The target is an addiction module antidote protein of the HigA family, from Hyphomicrobiales: MTDIVFPIHPGEILREEYLEPLGMSAGALAKKLNVPRTRIERLVATQTPVTTDTALRLAKFFRTTPQFWMNMQASYDLKIEAEAKKDEIAAIRELAARSPPVHREGAVFDIE

The starting binder is a nanobody (VHH): EVQLVESGGGLVKPGGSLRLSCAASGFTFSDYWMAWFRQAPGKEREFVSAISRSGSTLYADSVKGRFTISRDNAKNSLYLQMNSLRAEDTAVYYCAAGKVSLTGSVKVSFDVWGQGTLVTVSS

The two are predicted to dock like this:
């Protein structure tokens, strides 16, 4: 058995793993959640992120945690942004190692 | 009997193309995510490409733009078109089937595997 963690958009999971098995449309879900139809339609089309408001409503209705939806969105956003900004991020220098009071750059060498 | 059977492997020169096929039986093919993995000699098995139940595709960075995954639910078949092949693509290629696991992190658990088909890219 091999488990692969993919950065999957929450809208794809909502559509494929929740709505489709239940035979529920995006519009029907929107009605159950008391939100505009277009909010759910855009989410399942992966055009918009899951917001905290939507995550709270989904968590209540589907009996998940809000963190389930929010963490999935964060993982997806990180994947997309890391790829888009690969060169920008690579150009940032790492913070220099903290020099303890007793050593010079890169070493705790007063104990050598 | 649940079965995945790969075919289409062989010897090909660098820059060449191959098309792998995977025939599925004994389960409802359209209910599963499908994937290709590969294992080169002395290396761990690595992810190549996956396709969701609805046809959304994923690719490892090393194969993007060169490989194309597809599925035909009517024929219970999964395909991998491999173009612009390189020596480092040499491996045994495995077909796998899995379902989304929603416990903890969202992930796909691949628990049905073929026996593999060898692809050798050599001058």
């Amino acid at each position: 058995m091999t488990d692969i963690v993919f950065p999957i958009h929450p809208g794809e999971i909502l559509r494929e793993e929740y709505l489709e098995p239940l035979g529920m449309s995006a519009g029907a879900l929107a009605k159950k959640l008391n939100v505009p139809r277009t909010r759910i339609e855009r989410l399942v089309a992966t055009q918009t992120p899951v917001t905290t408001d939507t995550a709270l409503r989904l968590a209540k209705f589907f009996r998940t945690t809000p963190q389930f939806w929010m963490n999935m969105q964060a993982s997806y956003d990180l994947k997309i942004e890391a790829e888009a900004k690969k060169d920008e991020i690579a150009a940032i220098r790492e913070l220099a190692a903290r020099s303890p009071p007793v050593h010079r750059e890169g070493a705790v060498f007063d104990i050598e | 009997e649940v079965q995945l059977v790969e075919s289409g492997g062989g010897l090909v020169k660098p820059g060449g193309s191959l098309r792998l096929s995977c025939a599925a039986s004994g389960f409802t093919f359209s209910d599963y995510w499908m994937a290709w993995f590969r294992q080169a000699p002395g290396k761990e098995r690595e992810f190549v490409s996956a396709i969701s139940r609805s046809g959304s595709t994923l690719y490892a960075d090393s194969v993007k733009g060169r490989f194309t995954i597809s599925r035909d639910n009517a024929k219970n078949s999964l395909y991998l078109q491999m173009n612009s092949l390189r020596a480092e693509d040499t491996a045994v290629y495995y077909c796998a089937a899995g379902k989304v696991s929603l416990t903890g992190s969202v992930k796909v658990s691949f628990d049905v595997w073929g026996q593999g088909t060898l692809v050798t890219v050599s001058s």

Numbering is sequential along each chain and follows no antibody scheme. Every structure and binding effect here is computed rather than measured.

The site has two main parts. The target's N-terminal stretch pairs with the binder's CDR3 through backbone hydrogen bonds, from binder Val108 to target Ile4 and from binder Phe110 to target Thr2. Binder Trp33, Phe47 and Leu58 gather around target Phe6. An acidic helical stretch of the target presents Glu12, Glu16 and Glu20 to CDR2. Each step is made on the baseline, the best design so far.

## Step 1: F110D

For F110D, predicted binding to the target is about steady. In CDR3, Asp110 loses the ring's contact with target Phe6 but still touches Ile4, keeps the backbone bond to Thr2 and adds a second hydrogen bond there. The new bond may offset the lost packing. The starting design remains the baseline.

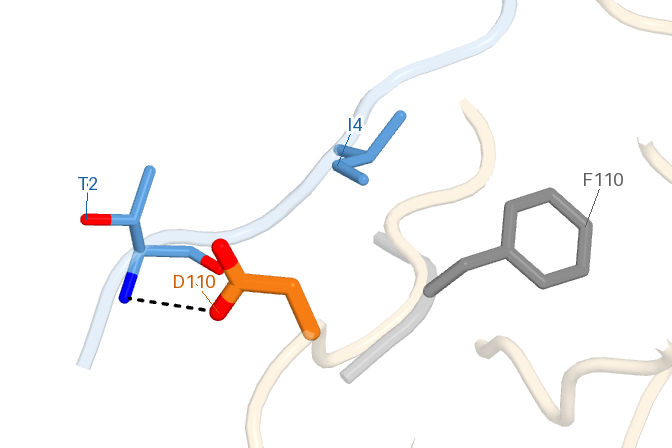
F110D beside target Thr2 and Ile4, with the old side chain gray, the new one orange and target residues blue. In every panel, a dashed line is a polar contact in that particular model; the text goes by what most predictions agree on, which may be fewer bonds.

## Step 2: D31K

Model output for D31K: greatly improved binding to the target. This CDR1 position makes no lasting target contact as either residue, so direct contacts do not explain the gain. Replacing a negative charge with a positive one may suit the acidic site at longer range. The swap enters the baseline.

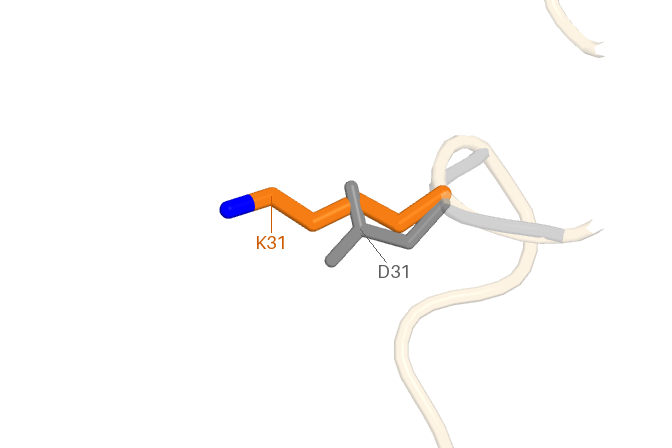
D31K, with no target residue near enough to draw.

## Step 3: S56G

Introducing S56G into the binder lowers its predicted affinity. Ser56 in CDR2 only grazes target Glu12, and glycine holds no contact. So small a change hardly explains the loss, though glycine may loosen the loop. Ser56 stays.

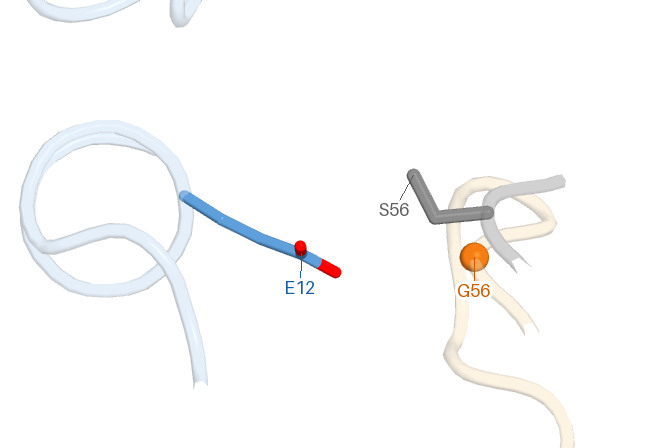
S56G with target Glu12.

## Step 4: R53K/K107Y

For R53K/K107Y, predicted binding is much lower. In CDR2, Arg53 forms a salt bridge with target Glu20, whereas Lys53 pairs with Glu17 and bonds to the Glu16 backbone. In CDR3, Tyr107 lies against target Asp3 and Val5 as lysine does, but offers the aspartate no opposite charge. This step cannot divide the cost between the swaps, and neither is kept.

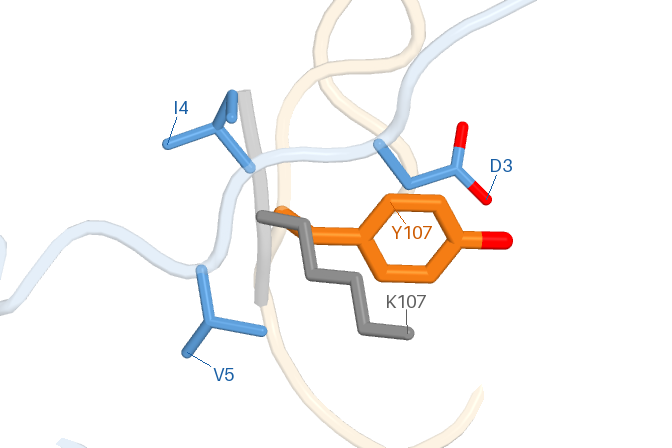
K107Y with target Asp3, Ile4 and Val5.

## Step 5: R53S/S56R

Model output for R53S/S56R: impaired binding. Ser53 loses the salt bridge to target Glu20 and hardly reaches Glu16. Arg56 gains a salt bridge to target Glu12 and a hydrogen bond to Thr46. An arginine elsewhere in CDR2 apparently cannot stand in for the original arrangement, and the baseline holds.

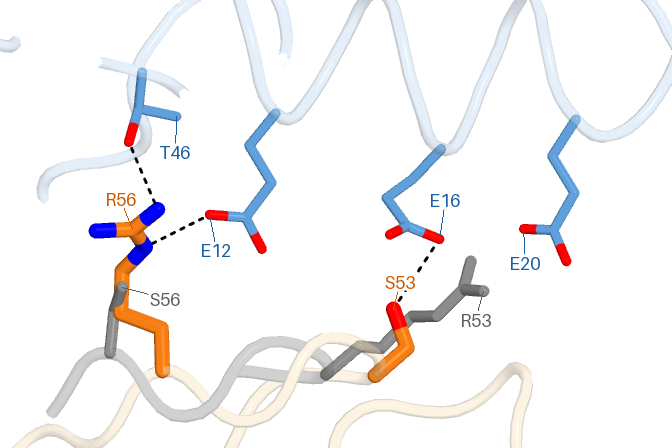
R53S/S56R with target Glu12, Glu16, Glu20 and Thr46.

## Step 6: S54V

Introducing S54V lowers the computed affinity. Ser54 in CDR2 hydrogen-bonds to target Glu12, while valine merely brushes Glu12 and Arg15. A nonpolar side chain with no hydroxyl probably suits this charged surface poorly. Ser54 stays.

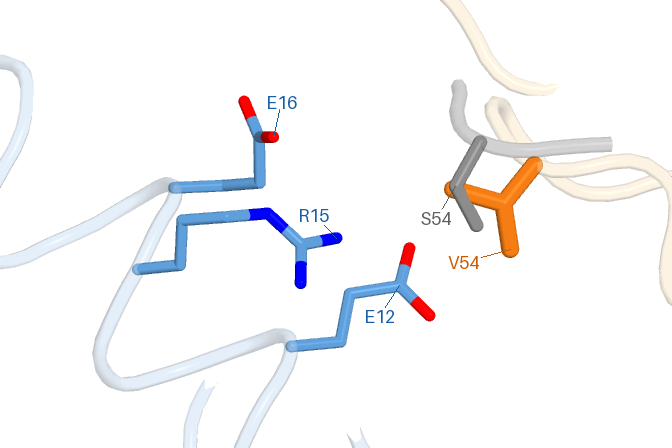
S54V with target Glu12, Arg15 and Glu16.

## Step 7: W33R/F110Y

For W33R/F110Y, modelled binding is lower. Trp33 in CDR1 rests on target Phe6 and Ile8, and arginine trades that packing for salt bridges to Glu12 and Glu16. Tyr110 preserves the contacts with target Thr2 and Ile4. Lost hydrophobic packing is a plausible cause, though neither swap is tested alone. Both are dropped.

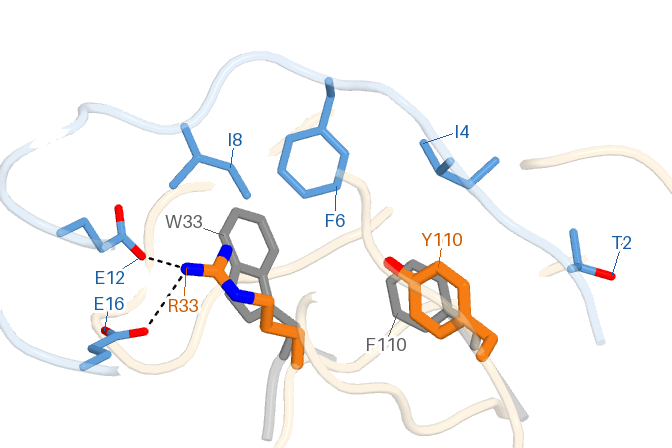
W33R/F110Y with target Thr2, Ile4, Phe6, Ile8, Glu12 and Glu16.

## Step 8: V100Y/S109A

Model output for V100Y/S109A: weaker binding. In CDR3, Val100 touches target Ile13, while tyrosine also reaches Ile8, Glu16 and Glu17 and hydrogen-bonds to Glu16. Ala109 loses serine's hydrogen bond to target Asp3, and binder Trp33 loses contact with target Ile8. Crowding by the ring, the missing hydroxyl or both could be responsible. The baseline is unchanged.

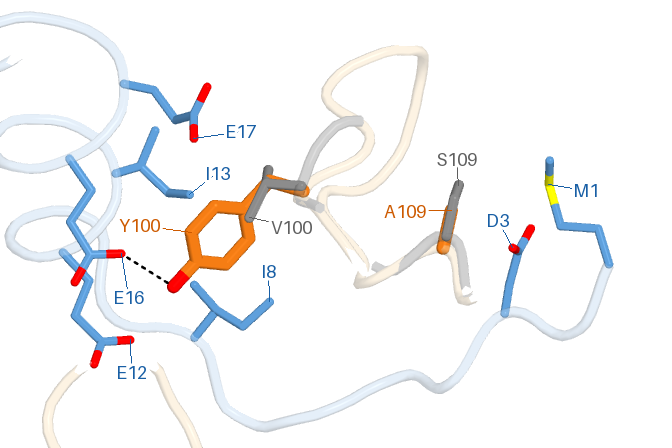
V100Y/S109A with target residues including Asp3, Ile8, Ile13, Glu16 and Glu17.

## Step 9: L58I

Introducing L58I keeps predicted affinity about where it is. Both isomers sit against target Phe6 from CDR2, suggesting that this hydrophobic contact tolerates different branching. Leu58 stays.

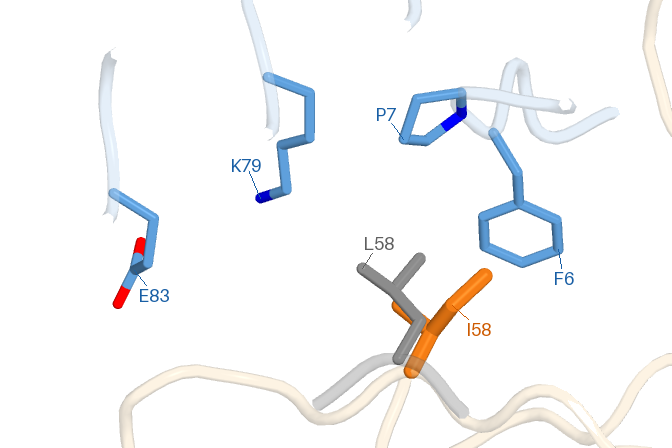
L58I with target Phe6, Pro7, Lys79 and Glu83.

## Step 10: R53K

For R53K alone, predicted binding is lower. Lysine forms salt bridges with target Glu16 and Glu17 but loses the one to Glu20, so arginine's reach or broad guanidinium group seems to matter beyond its charge. The drop is smaller than in step 4, suggesting that Tyr107 adds a cost there. Arg53 stays.

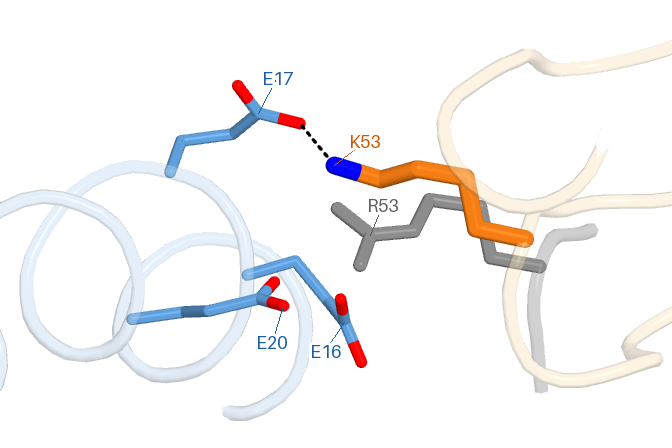
R53K with target Glu16, Glu17 and Glu20.

## Step 11: V108G

Model output for V108G: severely impaired binding. Val108 pairs its backbone with target Ile4, but the glycine variant cannot be placed reliably on the target, so its contacts are unknown. Valine favors an extended strand, and flexible glycine may undermine that pairing. The swap is dropped.

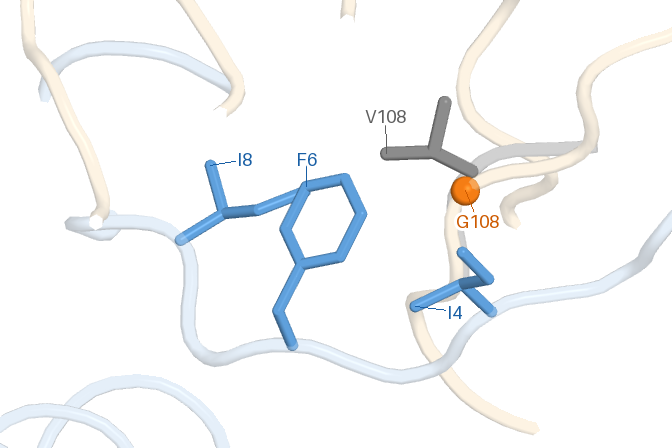
V108G with target Ile4, Phe6 and Ile8.

## Step 12: K99G

Introducing K99G raises the predicted affinity. Neither residue holds a target contact from this CDR3 position, and some contacts elsewhere disappear, including the salt bridge from binder Lys64 to target Glu83. The contacts leave the gain unexplained, though glycine might ease the loop's conformation. K99G joins D31K in the baseline.

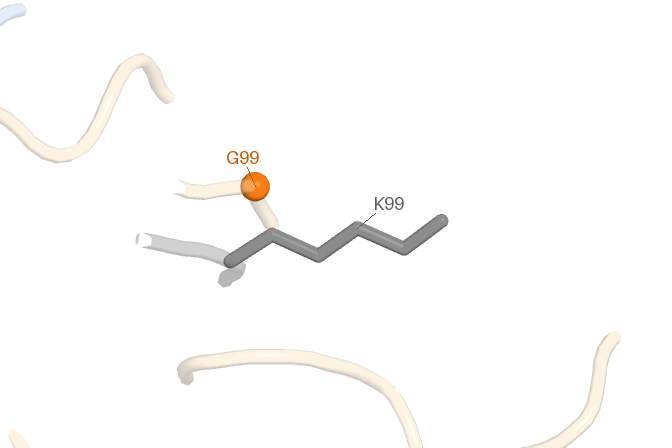
K99G, with no target residue within drawing range.

## Step 13: V108L

For V108L, computed binding is much lower. Leucine retains the backbone bond and packing with target Ile4 and also reaches Ile8. However, binder Trp33 and Ala50 lose target Phe6, while binder Phe47 gains it. Together with step 11, this suggests a closely fitted position that suits valine's size and β-branching. Val108 stays.

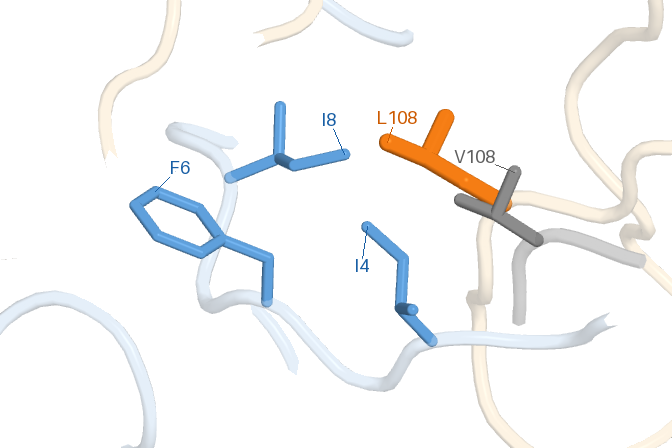
V108L with target Ile4, Phe6 and Ile8.

## Step 14: S54H

Model output for S54H: essentially unaltered binding. Ser54 in this baseline hydrogen-bonds to target Glu12 and Glu16, whereas histidine bonds to Glu16 and leans against it. Unlike valine, it can still donate a side-chain hydrogen bond, which may be why it is tolerated. The baseline keeps serine.

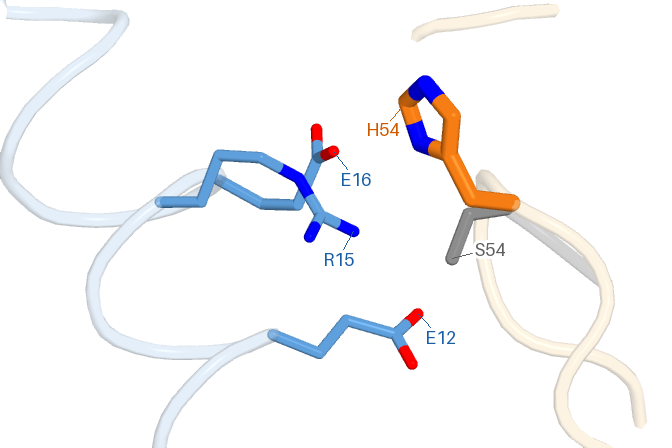
S54H with target Glu12, Arg15 and Glu16.

## Step 15: S109T

Introducing S109T sharply lowers the predicted affinity. Threonine keeps the hydrogen bond to target Asp3 and adds packing against Met1 and Asp3. In CDR2, Ser56 loses target Phe6 and Thr57 loses its backbone bond to target Lys79. The extra methyl may shift the binder's seating, but the local contacts do not account for so large a drop. Ser109 stays.

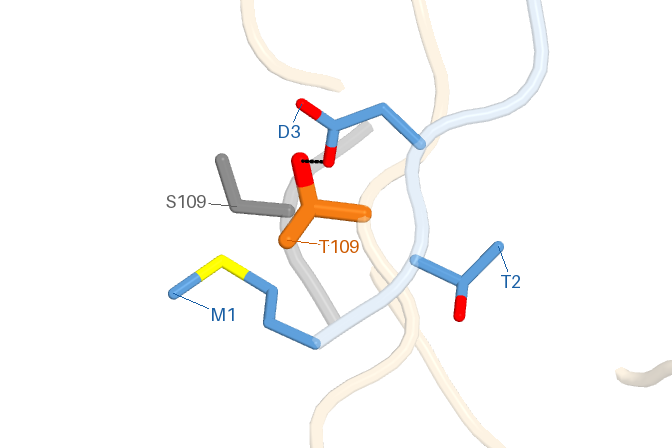
S109T with target Met1, Thr2 and Asp3.

## Step 16: W33R/F110R

For W33R/F110R, modelled binding is far lower. In the baseline, Trp33 covers target Phe6, Ile8 and Ile13, and Phe110 lies on target Ile4. The variant yields no trustworthy arrangement of the complex. Placing two charged side chains against this hydrophobic surface is a likely cause, and neither swap is kept.

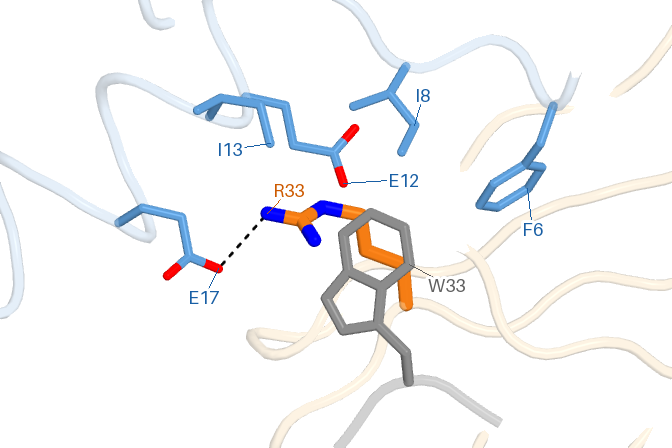
W33R with target Phe6, Ile8, Glu12, Ile13 and Glu17.

## Step 17: S105E/K107T

Model output for S105E/K107T: improved binding. In CDR3, Glu105 settles against target Val5, which serine only skims. Thr107 keeps lysine's contact with target Val5 and adds Ile4, and binder Phe37 regains target Ile4. Threonine's preference for strands may help the pairing, but neither swap can be credited separately. Both enter the baseline.

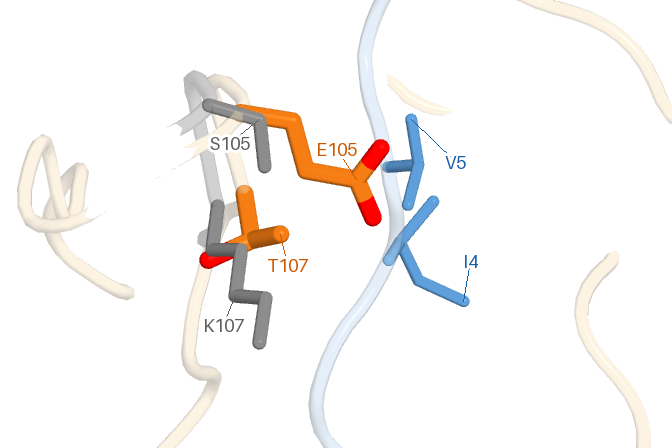
S105E/K107T with target Ile4 and Val5.

## Final design

The best design carries D31K/K99G/S105E/K107T and is predicted to bind far better than the start, with a confidently modelled interface.

Its sequence is: EVQLVESGGGLVKPGGSLRLSCAASGFTFSKYWMAWFRQAPGKEREFVSAISRSGSTLYADSVKGRFTISRDNAKNSLYLQMNSLRAEDTAVYYCAAGGVSLTGEVTVSFDVWGQGTLVTVSS

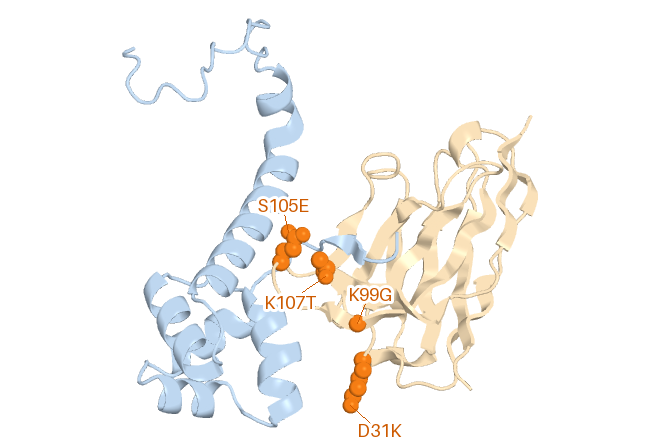
The whole final complex, with the target pale blue, the binder pale orange and side chains that differ from the start as orange spheres.

## What this target wants

The predictions favor a CDR3 strand whose Val106, Val108 and Phe110 pair by backbone with target Phe6, Ile4 and Thr2. They prefer valine at binder position 108 over glycine or leucine, and serine at 109 over threonine, while 110 tolerates aspartate. Binder Glu105 and Thr107 are favored as a pair. Around target Phe6, the predictions favor hydrophobic cover from binder Trp33 and either leucine or isoleucine at 58.

Facing the acidic helix, they favor binder Arg53 reaching target Glu20, a hydrogen-bonding side chain at 54 and serine at 56. Binder Lys31 and Gly99 help without lasting target contact. The changes to avoid are added bulk at binder positions 108 and 109, valine at 54, and combinations that replace Trp33 with arginine. Extra contacts or salt bridges alone do not ensure better predicted binding.